# Design review: a minibinder against a sigma-70 region 2 protein

The target was an RNA polymerase sigma-70 region 2 domain-containing protein from Clostridia.

Target sequence: MTGAEYNSLLQKTSGKAHEMLFDEYYSYVRAIAFNRLHFFTNEDIEECISDIFAEVFFSLNDGNATGELKGYIGTIAKRKCIDCYRRLSRNADSSFSIDEENAPEISSGEDPAAESERSELRRILMECIKELGTPDSIIMIQKFYYNKNSQQISRLLSMKPSAVRMRCKRAADKLKEALAVRGIKEDAL

Starting binder sequence: MKKEFKKMSPSSRKRFIKQIKRYKRYARLLKKLRKRGSDAADDIASILKFMRFEMRLFLYFASR

In silico complex, binder last:
């Protein structure tokens, strides 16, 4: 994704812009951070990665991205890693974590096709929920998005908690079938 | 969440662990954005909320 593409997306749909940038560049930034900070704990490395992206989002907030974002993000990552290394070295004082686990997850979550599919899956999921119709669509949103229990939902919809549980079970089965018709299995979510 | 996790197939468990890792990445980022007062914080919070929704549904499907 270019700087101009990010700026355009940020103006139209800022949540999508932030999600796409973070998902697209996470593995790239993690590789830079791991290469420079592998003497420290995995938690220390993850903190540095989050600091890097917080700086990236802050610096690009005004739609000022230009050219190739990868080079810009890499420059910030390298500079922040120097700062993180100095800070961690002072705090650790000679104590380094032995870190055999793992770096292997570096390539995960960075697949551009996977990120695009996740956005499409989100759209399809919401469409399938809408197609359930009332009250079942409301029950699904209240239970799974708002984390309400059957008693809370029963008061909202003026029905018995047992009826809410029964409808939820049937609605979930219908939703699972609707997703399968569109080629989406439970493993894809 | 824990009981349903144990009932999952190996492939379903792997995918759910991947979702948890992604959730943790976003949660760390949100904490940093809030400390800076960044305008992006609300967007990341909304993404986290939707990830919780998806994870709750996935666990419910796996329990059936």
């Amino acid at each position: 994704m270019t700087g101009a593409e990010y700026n355009s997306l940020l103006q139209k749909t800022s949540g999508k812009a932030h999600e796409m940038l973070f998902d697209e560049y996470y593995s790239y930034v993690r590789a830079i951070a791991f290469n420079r900070l592998h003497f420290f704990t995995n938690e220390d490395i993850e903190e540095c990665i989050s600091d890097i992206f917080a700086e990236v989002f802050f610096s690009l907030n005004d739609g000022n991205a230009t050219g190739e974002l990868k080079g810009y993000i890499g420059t910030i990552a390298k500079r922040k890693c120097i700062d993180c290394y100095r800070r961690l070295s002072r705090n650790a004082d000679s104590s380094f974590s032995i870190d055999e686990e793992n770096a292997p997850e570096i390539s995960s979550g960075e697949d551009p096709a996977a990120e695009s599919e996740r956005s499409e899956l989100r759209r399809i999921l919401m469409e399938c929920i809408k197609e359930l119709g009332t009250p079942d669509s409301i029950i699904m949103i209240q239970k799974f998005y708002y984390n309400k229990n059957s008693q809370q939902i029963s008061r909202l919809l003026s029905m018995k908690p047992s009826a809410v549980r029964m409808r939820c079970k049937r609605a979930a089965d219908k939703l699972k079938e609707a997703l399968a018709v569109r080629g989406i299995k439970e493993d894809a979510l | 969440m824990k009981k349903e996790f144990k009932k999952m197939s190996p492939s379903s468990r792997k995918r759910f662990i991947k979702q948890i890792k992604r959730y943790k990445r976003y949660a760390r980022l949100l904490k940093k954005l809030r400390k800076r007062g960044s305008d992006a914080a609300d967007d990341i919070a909304s993404i986290l909320k939707f990830m919780r929704f998806e994870m709750r549904l996935f666990l419910y499907f796996a329990s059936r």

Every structure and effect reported here came from computational prediction, not measurement.

## Step 1: E54Y

With E54Y in place, the binder was predicted to underperform the reference, at this point the starting design. On binder helix 3, E54 had only grazed target R122 and L125, whereas tyrosine packed against both and against target L189. The binder shifted, however: its R22 lost salt bridges to target E19 and D23, and its Q19 lost a hydrogen bond to the target L189 backbone. Making room for the ring probably cost more than the new packing returned.

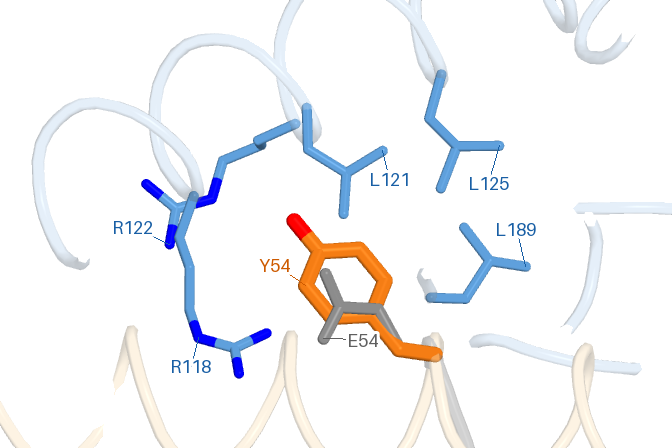
E54Y near target R122, L125 and L189, with the old binder laid onto the new pose, the old side chain gray, the new one orange and target residues blue. The close-ups each come from a single predicted structure, whose polar contacts are dashed; only those that persist from model to model count as bonds in the text.

## Step 2: A40F/A62Q

A40F/A62Q did not appreciably move predicted binding, and the reference stayed. Both sites lay on binder helix 3. F40 kept alanine's contacts with target H18 and F57 and reached N61, while position 62 still only brushed target E186. Small gains may have been offset elsewhere, as binder L33 lost contact with target F57.

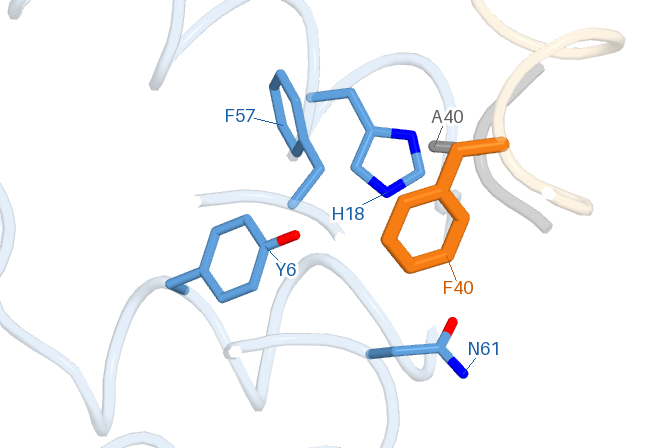
A40F beside target H18, F57 and N61.

## Step 3: D43E/R56Y

After D43E/R56Y, the modelled affinity was lower, and the pair was dropped. On binder helix 3, D43 had hydrogen-bonded to target S14, H18 and the G15 backbone; of these bonds, the longer glutamate kept only that to H18. Binder R56 had bonded to target N147 and the F144 backbone, residues that tyrosine scarcely reached. Either loss of polar contacts could explain the result.

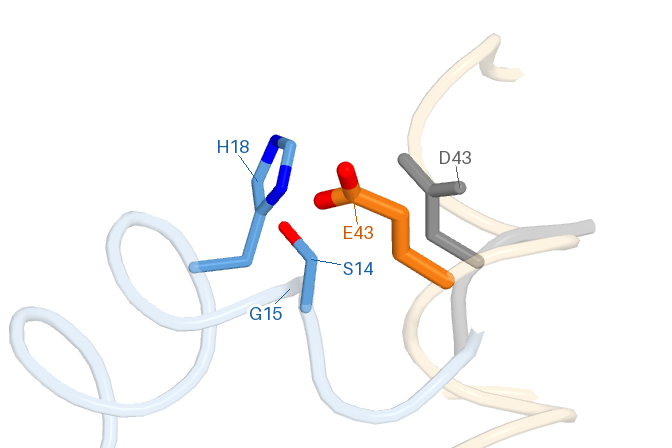
D43E beside target S14, G15 and H18.

## Step 4: S12A/L57W

The S12A/L57W variant was expected to bind far more weakly than the reference and was discarded. S12, on binder helix 2, had made only marginal contact with target D187, while L57, on helix 3, had rested against target L125 and F144. The variant could not be placed reliably on the target. Tryptophan may have been too large for that hydrophobic site, although it was not tested alone.

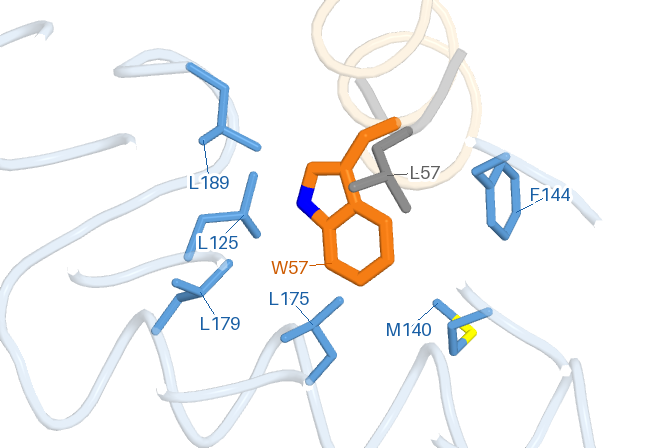
L57W among target L125, F144, L175 and L189, with the variant laid onto the earlier design's pose.

## Step 5: R15K

For R15K, the predicted outcome was a gain of affinity, and this variant became the reference. On binder helix 2, arginine had lain against target D187 and hydrogen-bonded to its backbone. Lysine kept the packing and a positive charge near that acidic residue but lost the bond. No new interaction appeared, so the contacts did not explain the gain.

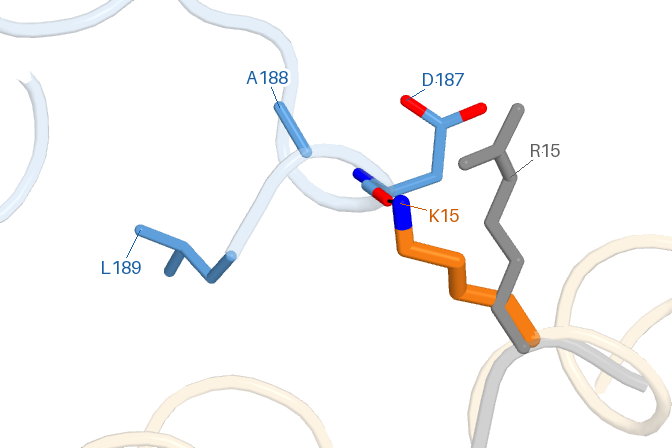
R15K beside target D187, A188 and L189.

## Step 6: K32N/D43T

With K32N/D43T in place, the binder fell short of the reference in predicted affinity, so neither mutation was kept. K32, on binder helix 2, had formed salt bridges with target E47 and D51, which neutral asparagine replaced with hydrogen bonds to E47 and S50. Binder T43 still bonded to target H18 but no longer to S14 or the G15 backbone. The original charged side chains probably suited these polar sites better, though their effects could not be separated.

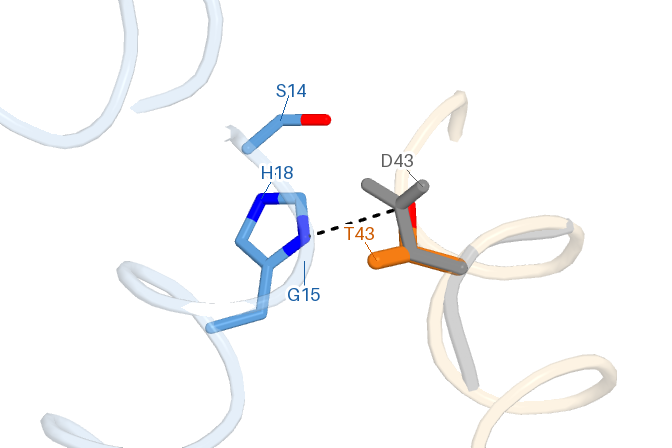
D43T next to target S14, G15 and H18.

## Step 7: R25Y/F50W

R25Y/F50W severely impaired predicted binding and was set aside. R25, on binder helix 2, had lain against target F22 and Y26 and formed a salt bridge with E110; tyrosine held no consistent contact. On helix 3, binder W50 kept target R122 and M126 but exchanged L125 for H38. Binder R22 and Y26 also lost their bonds to target E19, suggesting that one or both mutations had loosened helix 2.

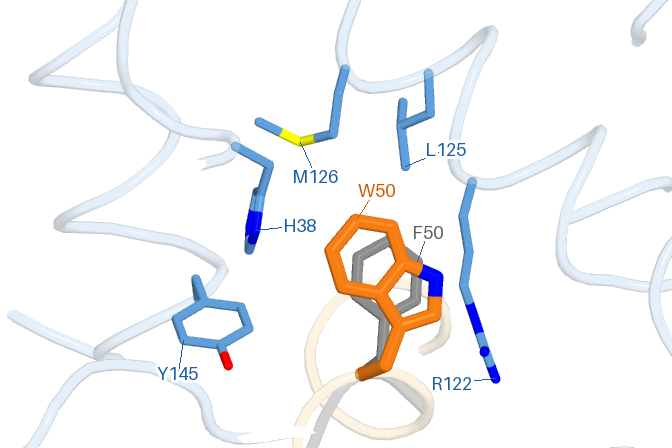
F50W near target H38, R122, L125 and M126, with the old binder laid onto the new pose.

## Step 8: A40L/K49R

After A40L/K49R, the computed affinity was lower, leaving the reference unchanged. On binder helix 3, L40 touched target F57 as well as H18, and R49 lay against target Y145 as lysine had. Elsewhere, binder L33 lost target F57 and binder R56 lost its hydrogen bond to target N147. A larger residue at binder position 40 may have displaced L33, but that contact also vanished in step 2 without a net penalty, so the cause remained unclear.

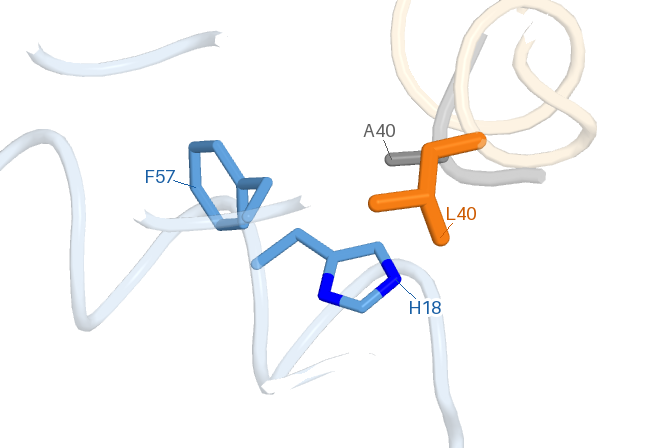
A40L beside target H18 and F57.

## Step 9: I44D/L57Y

The I44D/L57Y variant was predicted to show far weaker binding than the reference and was not retained. On binder helix 3, I44 had only skimmed target H18, while L57 had packed against target L125 and F144. No dependable binding arrangement emerged. As in step 4, an aromatic ring at position 57 may have crowded the site, though aspartate at 44 could also have destabilized the binder's helix.

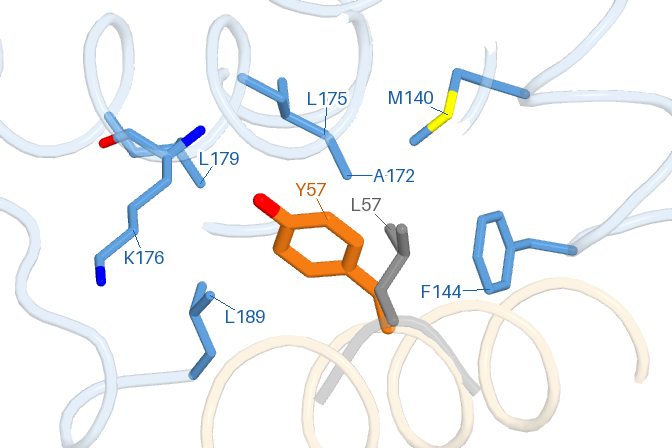
L57Y among target M140, F144, L175 and L179.

## Step 10: R36H

For R36H, the prediction was essentially no change in affinity, and arginine stayed. On binder helix 2, R36 had contacted target A54 and formed a salt bridge with E55, but it also sat near the positive target K80. Histidine made no lasting contact. The salt bridge therefore seemed to be worth little overall, perhaps because the nearby repulsion offset it.

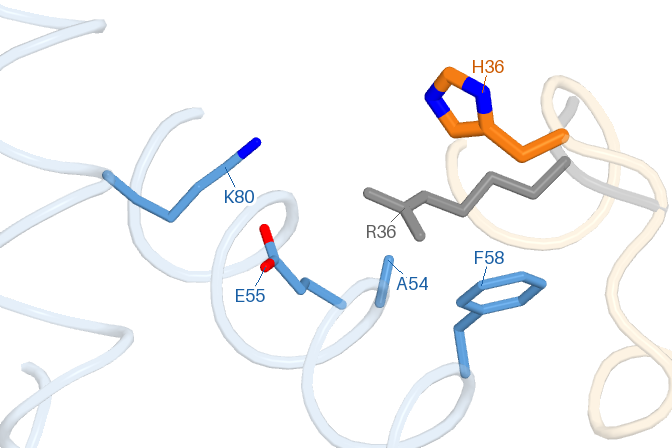
R36H near target A54, E55, F58 and K80.

## Step 11: R36L/Y60K

With R36L/Y60K in place, the binder was modelled as binding less well than the reference, and the pair was dropped. Binder L36 kept target A54 but gave up the E55 salt bridge. Y60, on binder helix 3, had covered target K143, F144 and A172, whereas lysine reached only A172. Since losing that salt bridge had been tolerated in step 10, the missing aromatic packing was the likelier cause.

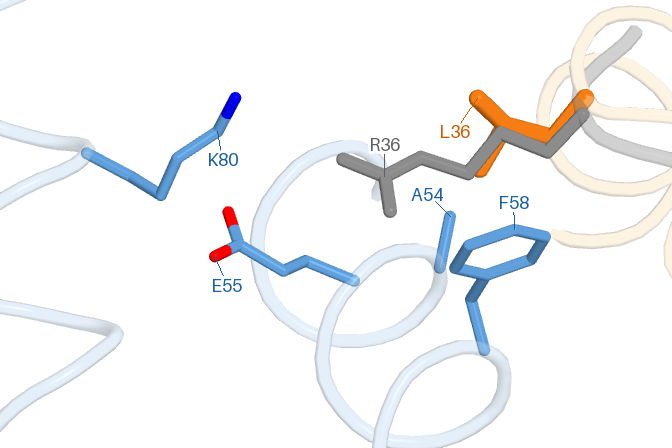
R36L near target A54, E55, F58 and K80.

## Step 12: D39P/F61L

D39P/F61L improved predicted binding, and both mutations joined R15K in the reference. Position 39, early in binder helix 3 where proline is more easily tolerated, remained in glancing contact with target N61. Binder L61 touched less of the target than phenylalanine had, but kept target A172 and L175, and its backbone hydrogen-bonded to target K176. Binder S12 gained a bond to target D187, and binder F53 reached target I141. The helix may have seated better, though neither mutation could be credited alone.

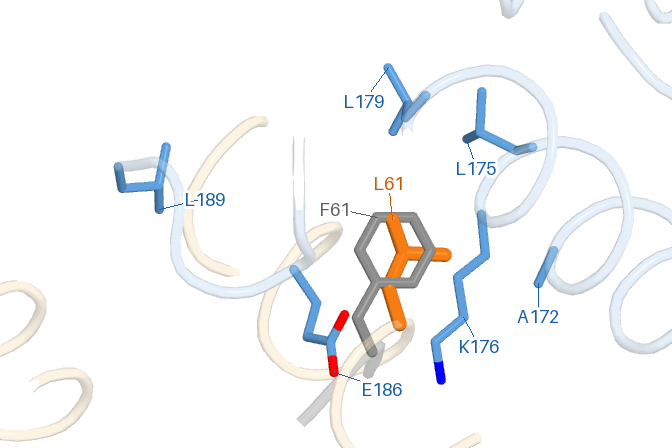
F61L among target A172, L175, K176 and L179.

## Step 13: I47K/Y60V

After I47K/Y60V, the predicted affinity was lower, and neither helix 3 mutation was carried forward. Binder K47 added a salt bridge to target E19, which isoleucine had merely lain against, but brought its charge close to target R122. Binder V60 kept target F144 while losing tyrosine's contacts with C168 and A172. Repulsion at 47, reduced packing at 60, or both probably outweighed the new bridge.

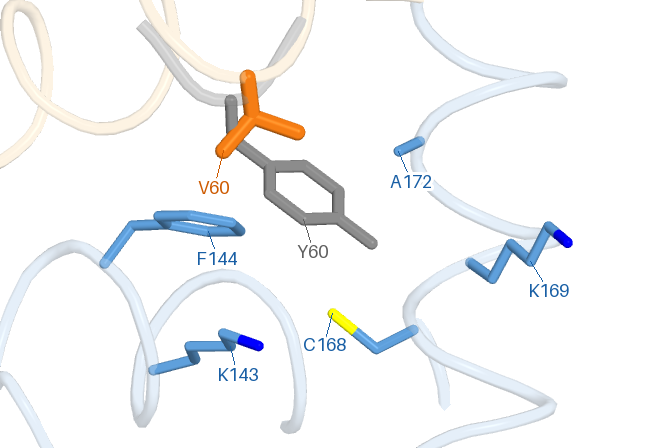
Y60V near target F144, C168 and A172.

## Step 14: F53E

The F53E variant was expected to bind far more weakly than the reference and was discarded. F53, on binder helix 3, had occupied a hydrophobic patch formed by target L125, M126, I129, I141, F144 and Y145. Glutamate found no stable contact, and the binder shifted, losing helix 2 contacts with target R118, D187 and L189. This single mutation suggested that the ring was an anchor, in a site where burying a charge would be costly.

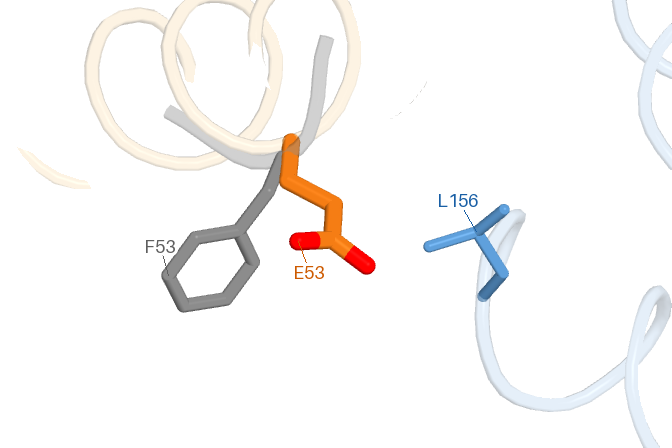
F53E with target L156, the old binder laid onto the new pose.

## Step 15: L61Y

For L61Y, the predicted outcome was a large loss of affinity, so leucine stayed. Near the end of binder helix 3, tyrosine packed against target A172, K176 and E186 and hydrogen-bonded to the A172 backbone, but lost leucine's contact with L175 and the backbone bond to K176. Binder S12 also lost its bond to target D187, and binder F58 left target L179. The larger, hydroxyl-bearing ring probably disturbed the fit despite its new contacts.

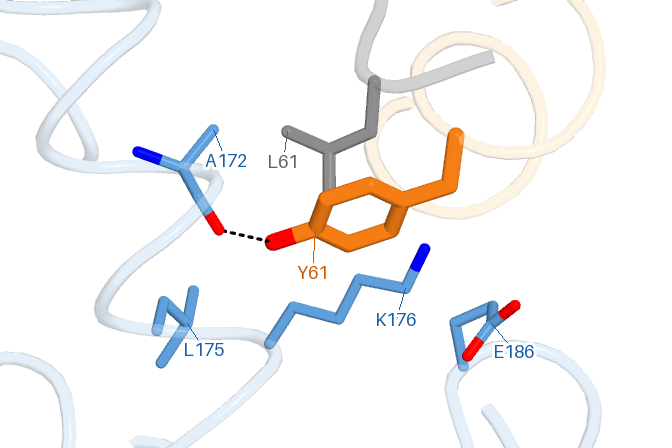
L61Y among target A172, L175, K176 and E186, with the old binder laid onto the new pose.

## Step 16: E54Q/F58Q

With E54Q/F58Q in place, the binder was predicted to outbind the reference, and both helix 3 mutations were kept. Binder E54 had lain against target L189, whereas Q54 only brushed target L121, R122 and L189. At binder position 58, phenylalanine's packing against target L179, I184, E186 and L189 gave way to contact with D187 and a hydrogen bond to its backbone. Binder L57 also reached target L189. Neutral polar side chains may have suited the target's acidic C-terminal stretch, but neither mutation was isolated.

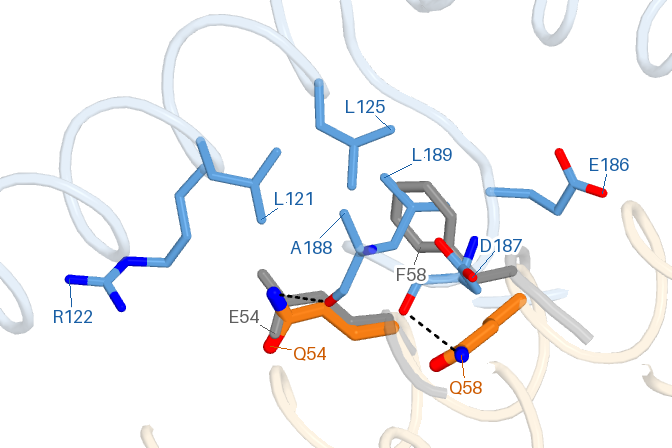
E54Q/F58Q near target L121, R122, E186, D187 and L189.

## The final design and what the predictions favored

The best design carried R15K/D39P/E54Q/F58Q/F61L and was predicted to bind far better than the start, with a confidently modelled interface.

Final binder sequence: MKKEFKKMSPSSRKKFIKQIKRYKRYARLLKKLRKRGSPAADDIASILKFMRFQMRLQLYLASR

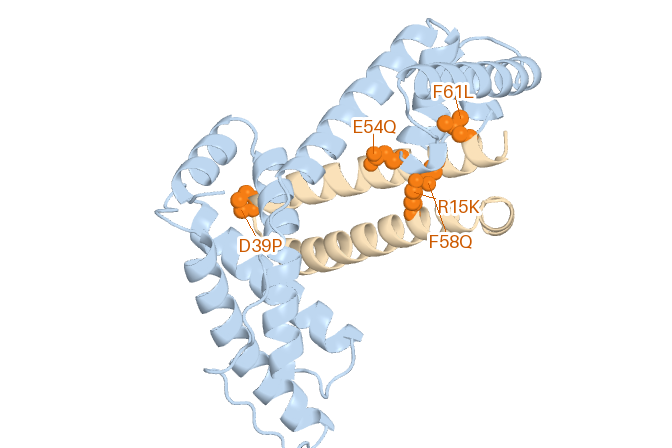
The whole final complex, with the target pale blue, the binder pale orange and side chains that differ from the start as orange spheres.

The predictions favored a hydrophobic face on binder helix 3, centred on F53 against the target patch around M126, I129 and F144. The best design supported it with F50, L57, Y60 and L61. Single mutations backed phenylalanine at 53 and leucine at 61, while the evidence at 50, 57 and 60 came only from pairs.

Around that face, the favored contacts were polar. Binder D43 hydrogen-bonded to target S14, G15 and H18, and binder R56 to the target F144 backbone. On helix 2, positive R22 paired with target E19 and D23, and K32 with target E47 and D51. Binder S12, K15 and Q58 converged on target D187. Binder position 36 appeared more forgiving.

The predictions argued against glutamate at binder position 53 and tyrosine at 54 or 61. Less directly, they disfavored aromatic rings at 57, giving up the ring at 60, and replacing aspartate at 43. Added contacts alone were a poor guide: the predictions generally preferred side chains that fitted without disturbing the rest of the interface.